The starting design is a nanobody (VHH) that finds no reliable seat on its target, a colicin D domain-containing protein from Mycobacterium persicum. Every structure here is a computed model, and every binding outcome is a prediction rather than a measurement.

Target: MERKYYHAKDFGVTDSRGRAGFDAFDRAVKQVVNDPATMHIQGTYRGQPAIIDYNPKSGLCVIQTPDGRFISGWRLNYEQAAYVLNEGKLGGD

Starting design: EVQLVESGGGLVQAGESLRLSCAASGSIASAKLVGWYRQPPGKQREGVAAIVRRNVEIYAESVKGRFAISKANAKNTVYLQMNSLRPEDTAVYYCKVDRGNQTYWGQGTQVTVSS

Backbone model:
Amino acid sequence: MERKYYHAKDFGVTDSRGRAGFDAFDRAVKQVVNDPATMHIQGTYRGQPAIIDYNPKSGLCVIQTPDGRFISGWRLNYEQAAYVLNEGKLGGD
Amino acid sequence: EVQLVESGGGLVQAGESLRLSCAASGSIASAKLVGWYRQPPGKQREGVAAIVRRNVEIYAESVKGRFAISKANAKNTVYLQMNSLRPEDTAVYYCKVDRGNQTYWGQGTQVTVSS
Repeated sequence: MERKYYHAKDFGVTDSRGRAGFDAFDRAVKQVVNDPATMHIQGTYRGQPAIIDYNPKSGLCVIQTPDGRFISGWRLNYEQAAYVLNEGKLGGD
Repeated sequence: EVQLVESGGGLVQAGESLRLSCAASGSIASAKLVGWYRQPPGKQREGVAAIVRRNVEIYAESVKGRFAISKANAKNTVYLQMNSLRPEDTAVYYCKVDRGNQTYWGQGTQVTVSS
């Protein structure tokens, strides 16, 4: 969460960087992952196996290791969303 | 080879609606992407809306909530409903189809939105 906190605004988290902000970001990420509309795509991130969780309503994306650890997340632009949905890839394959 | 012909463009006032159609000469049911791009005056072509694999719809942030894409596979036709049009939506609108390893583009239809 800490290394990727500059993405927290995409998830609606405006808290200052700190424990409260990290906890809010973690909750927002989990809300996206657990949303029934979110698609869970087994693909690759930067050439490595990953689960890509993409919510087509919000455009938000969460990237996890295959064993469920958070890697990153942000709101995808149009071309990123198309690439994830068509190829299962993100981050420069 | 698939040929794409756009229609439905025109001149409208800000706040009005237009519906674009794109007729394809071949099947679009198996396409990886069917969608709409636009080229504003003096700018590069940009994505607007698409239907991709698993029939998921994607939209440029600037058009979310205002534009709606749809398709009729039986008619090999893709549509773009454009509501609440703004002057910055002024562009040539192009239909795009990605099928197999090939990309097909239409010749474009002009949309002009005056204030």

Residues are numbered sequentially along each chain, not by an antibody scheme. Each mutant is made from, and compared with, the best design so far, called the template.

Predict the effect on complex formation of changing Arg53 to Trp and Val56 to Arg in the binder's CDR2.

Result: Complex formation is predicted to be disfavoured. Neither template nor mutant settles convincingly on the target, so contacts cannot explain the loss, and neither change can be blamed alone.

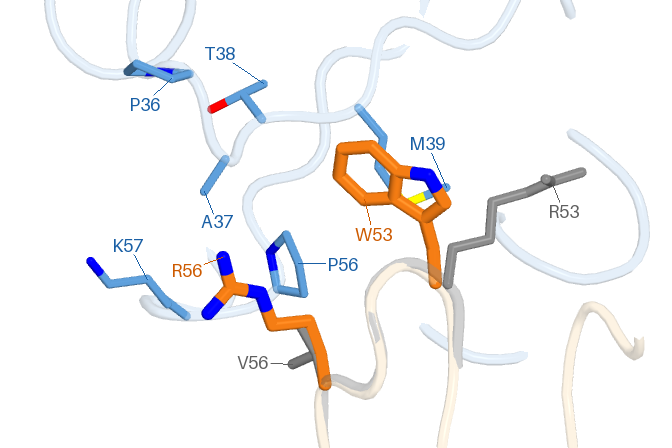
Arg53 to Trp and Val56 to Arg near target Met39 and Pro56, with the old binder laid onto the new pose, old side chains gray, new ones orange and target residues blue. Only one of the repeated predictions is pictured each time, with dashes for its possible hydrogen bonds; the discussion ignores those that don't recur across predictions.

Does changing Ile58 to Tyr in CDR2 make the binder hold on more tightly?

Result: Seemingly not; its predicted grip loosens. Tyrosine is larger and more polar than isoleucine, but the binder's placement remains too uncertain to show why that matters.

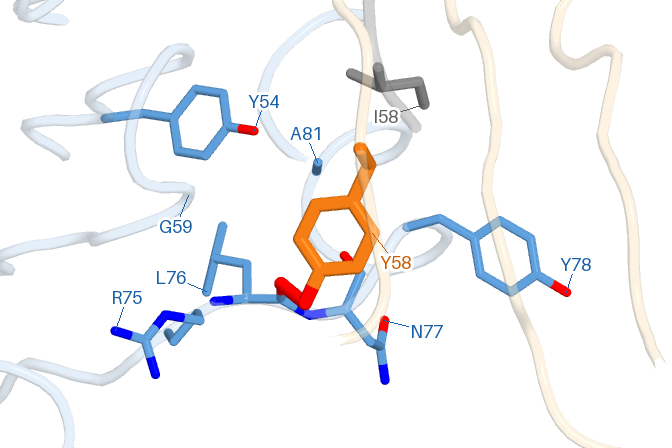
Ile58 to Tyr, with target residues including Tyr54, Tyr78 and Ala81.

What is the binding outcome of Leu33 to Glu in CDR1?

Result: A predicted improvement. The binder now takes a definite position, with Glu33 grazing the target's helical residues Tyr78 and Asn86. A carboxylate can accept hydrogen bonds, so it may suit these neighbours better than leucine does. This mutant becomes the template.

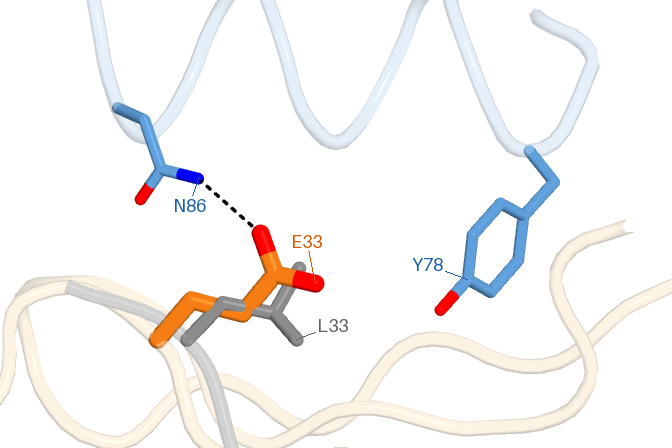
Leu33 to Glu, with target Tyr78 and Asn86.

Assess whether changing Arg53 to Phe and Tyr59 to His, both in CDR2, is likely to gain or lose affinity.

Result: The mutant is expected to lose affinity. In the template, Arg53 rests against target Asn86 and forms backbone-mediated hydrogen bonds with it, while Tyr59 brushes target Tyr78. The mutant has no dependable placement, and either change could be responsible.

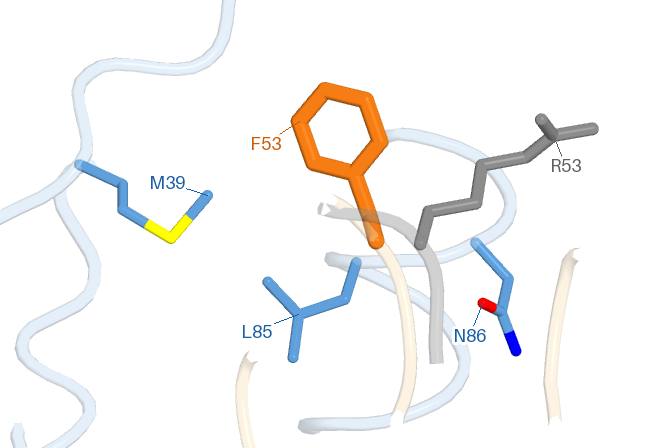
Arg53 to Phe, with target Met39, Leu85 and Asn86.

Predict how Val52 to Ala in CDR2 affects complex formation.

Result: Complex formation is predicted to be favoured. Valine lies against target Leu85 and Asn86, whereas alanine keeps only Leu85, so the contacts alone do not explain the gain. Perhaps valine's branching close to the backbone fits awkwardly here. Ala52 is carried forward.

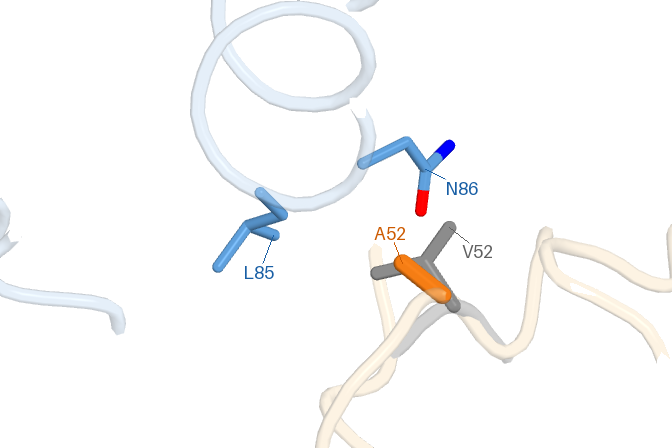
Val52 to Ala, with target Leu85 and Asn86.

Does the mutant with Asn55 to Gly in CDR2 grip the target more tightly?

Result: Seemingly not; its modelled grip stays similar. Neither residue makes lasting contact with the target, which probably explains the indifference. The template keeps Asn55.

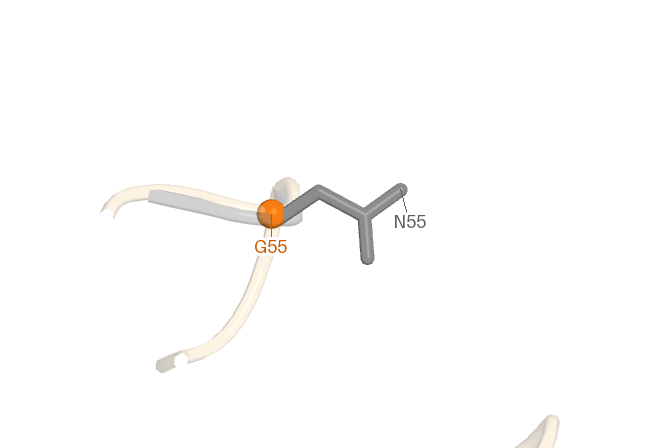
Asn55 to Gly, with no target residue close enough to be drawn.

What happens to binding when Ala52 to Phe is paired with Arg53 to Lys in CDR2?

Result: It is predicted to improve. Where alanine met only target Leu85, the phenyl ring spreads across Ala82, Leu85 and Asn86. Lys53 gives up arginine's packing and hydrogen bonds with target Asn86, and binder Arg54 no longer presses on target Met39. Wider coverage of the helix may outweigh these losses, though this mutant does not separate the changes. Both enter the template.

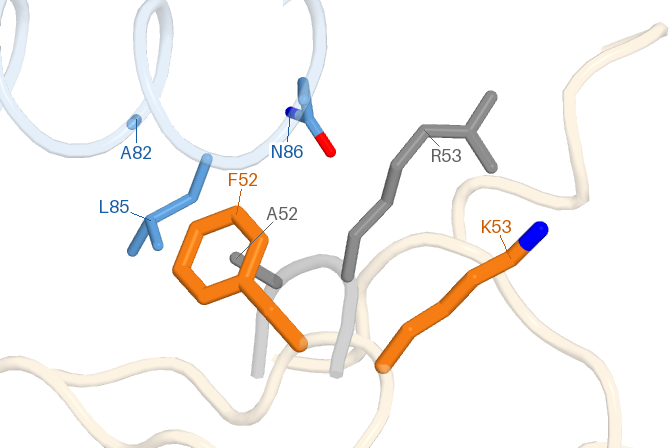
Ala52 to Phe and Arg53 to Lys, with target Ala82, Leu85 and Asn86.

Assess whether Ala50 to Trp in CDR2 is likely to raise or lower affinity.

Result: Predicted affinity falls sharply. Ala50 forms a backbone hydrogen bond to target Tyr78, and with tryptophan the binder can no longer be placed reliably. Such a close approach probably leaves no room for an indole ring.

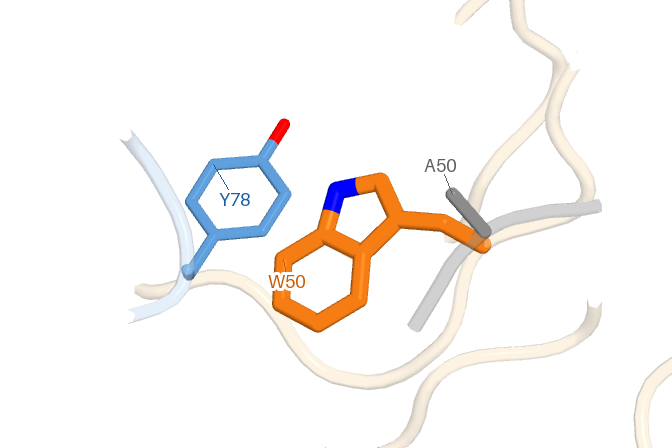
Ala50 to Trp, with target Tyr78.

Predict the effect of Ala50 to Met on complex formation.

Result: Complex formation is predicted to be strongly disfavoured. Methionine is slimmer and more flexible than tryptophan, yet the arrangement that bonds the binder's backbone to target Tyr78 again gives way to an uncertain one. Flexibility apparently cannot offset the added volume.

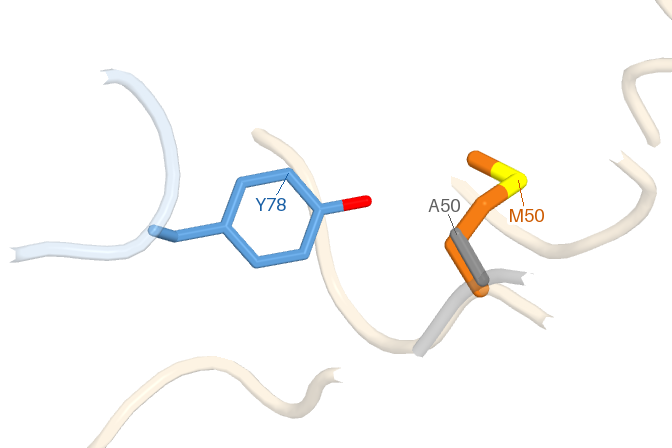
Ala50 to Met, with target Tyr78.

Does changing Phe52 to Ser tighten the binder's hold?

Result: Seemingly not; the computed hold weakens. Serine keeps target Leu85 but loses Ala82 and Asn86, and binder Tyr37 slips off target Tyr78. In exchange, Lys53 gains a backbone hydrogen bond to target Asn86, and Arg54 settles against target Met39 and Ile41. These gains do not compensate, which suggests that the ring's broad nonpolar contact is valuable.

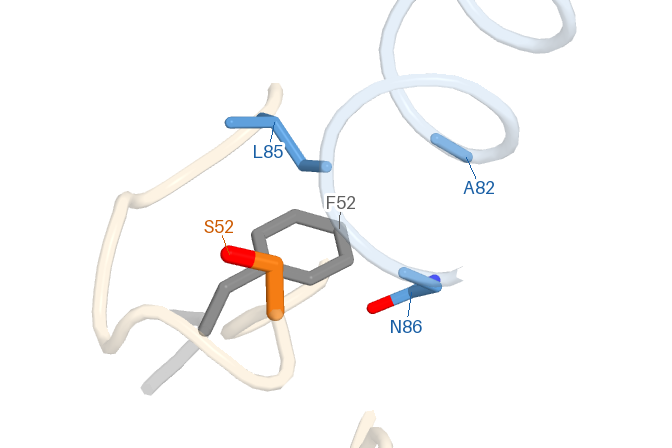
Phe52 to Ser, with target Ala82, Leu85 and Asn86.

What is the binding outcome of Glu57 to Ala in CDR2?

Result: No meaningful shift is predicted. Both residues only skim Pro56 in a target loop, so the charge seems to contribute little. The template keeps Glu57.

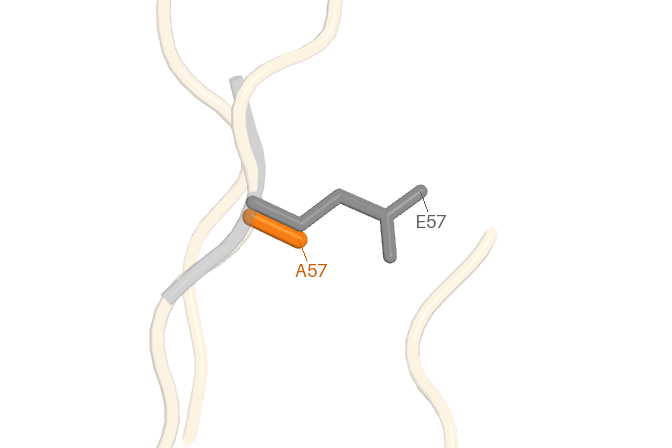
Glu57 to Ala, with no target residue near enough to appear.

Assess whether Lys32 to Gly in CDR1, together with Ile58 to Val in CDR2, is likely to gain or lose affinity.

Result: A loss of affinity is expected. Lys32 lies along target Asn86 and forms a salt bridge with Glu87, while glycine retains only a faint touch on Asn86. Valine, a carbon shorter than isoleucine, keeps target Tyr78 and Ala81 but misses Ala82. Both changes remove contacts, and their shares of the loss are unknown.

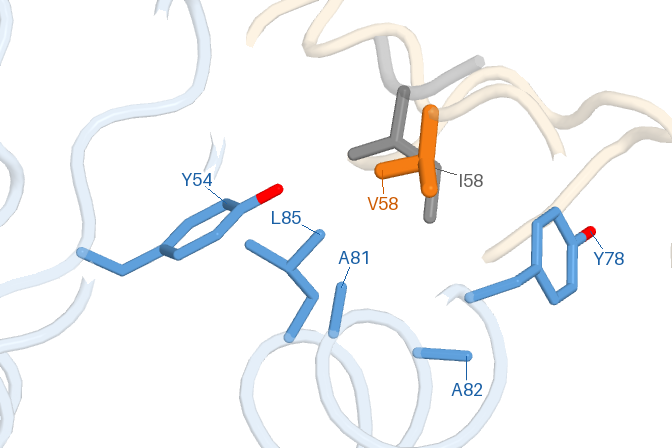
Ile58 to Val, with target residues including Tyr78, Ala81 and Ala82.

Predict what Arg54 to His in CDR2 does to complex formation.

Result: It is predicted to leave complex formation essentially unaffected. Arginine has only a glancing contact with target Met39 and histidine has no persistent partner, so there seems little to lose. Arg54 stays.

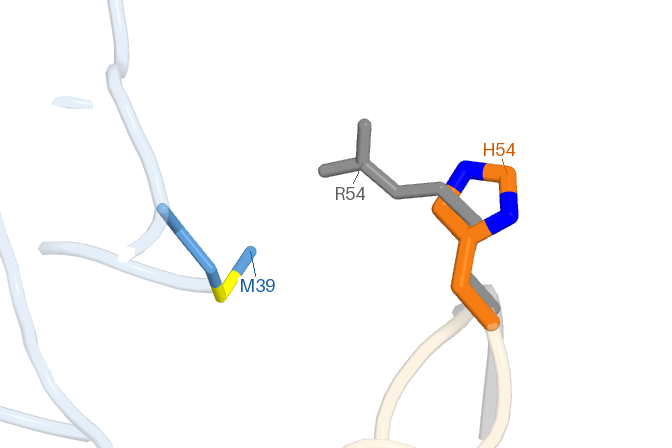
Arg54 to His, with target Met39.

Does the Ala50 to Ile mutant hold the target more firmly?

Result: Seemingly not; its predicted grip loosens greatly. Alanine's backbone hydrogen bond to target Tyr78 is replaced by no credible arrangement at all. Aromatic, flexible and branched replacements all fare badly here, pointing to size as the likely problem.

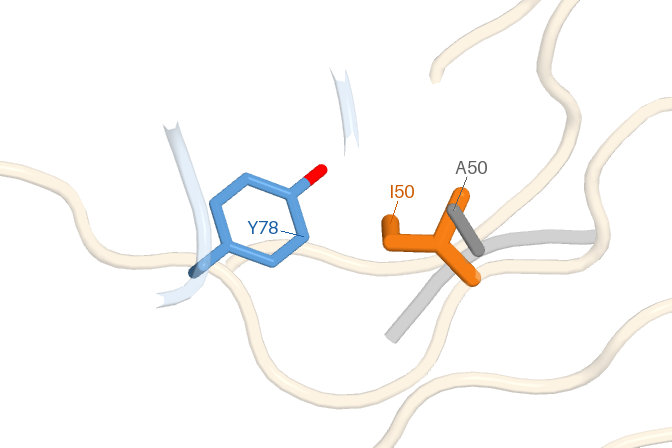
Ala50 to Ile, with target Tyr78.

What is the binding outcome of Glu33 to Leu in CDR1 combined with Asp98 to Arg in CDR3?

Result: A large predicted reduction. In the template, Glu33 hydrogen-bonds to target Asn86, which leucine's side chain cannot do. Asp98 has no regular partner, but Arg98 leans on target Asn86 and forms a salt bridge with Glu87, while binder Lys32 loses those same contacts. Binder Tyr37 also leaves target Tyr78. Arginine thus seems to displace an interaction rather than add one. The earlier gain from Glu33 alone suggests its removal matters, though the changes are not separated here.

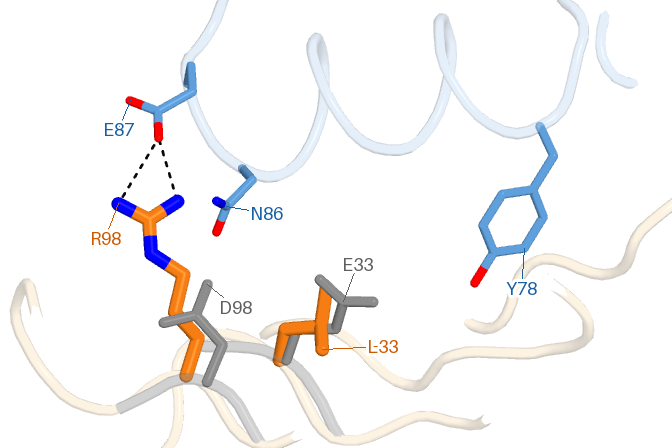
Asp98 to Arg and Glu33 to Leu, with target Tyr78, Asn86 and Glu87.

Assess whether Ile58 to Leu is likely to raise or lower affinity.

Result: Affinity is predicted to rise. Both isomers sit against target Tyr78, Ala81 and Ala82, and binder Tyr37 loses its packing with Tyr78, so the contacts do not account for the gain. Leucine's shape may simply match the helix better. Leu58 is kept.

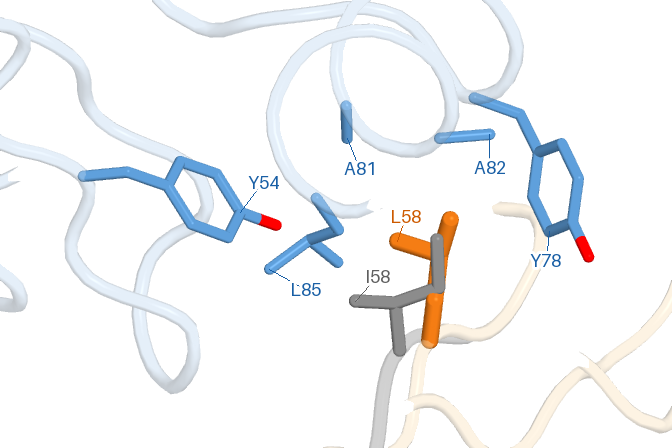
Ile58 to Leu, with target Tyr54, Tyr78, Ala81, Ala82 and Leu85.

The best design overall carries Leu33 to Glu, Val52 to Phe, Arg53 to Lys and Ile58 to Leu. It is predicted to bind far better than the start, with moderate confidence in the modelled interface.

Final design: EVQLVESGGGLVQAGESLRLSCAASGSIASAKEVGWYRQPPGKQREGVAAIFKRNVELYAESVKGRFAISKANAKNTVYLQMNSLRPEDTAVYYCKVDRGNQTYWGQGTQVTVSS

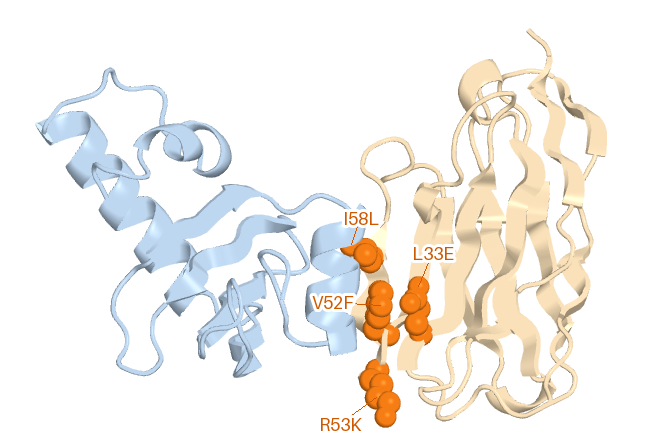
The whole final complex, with the target pale blue, the binder pale orange and side chains that differ from the start as orange spheres.

The predictions favour a binder that covers the target's helical stretch from Tyr78 to Glu87. CDR2 supplies the nonpolar surface: an aromatic Phe52 over target Ala82, Leu85 and Asn86, Val56 against Met39 and Leu85, and an aliphatic Leu58 over Tyr78, Ala81 and Ala82. CDR1 supplies the polar partners, with positive Lys32 pairing with target Glu87 and Glu33 hydrogen-bonding to Asn86. Binder positions 54, 55 and 57 tolerate the changes tried.

Above all, the predictions favour keeping binder position 50 as small as alanine. They also argue against serine in place of Phe52 and, less certainly because the changes come in pairs, against removing Lys32 or Glu33 or adding an arginine at 98 that competes for the same target residues.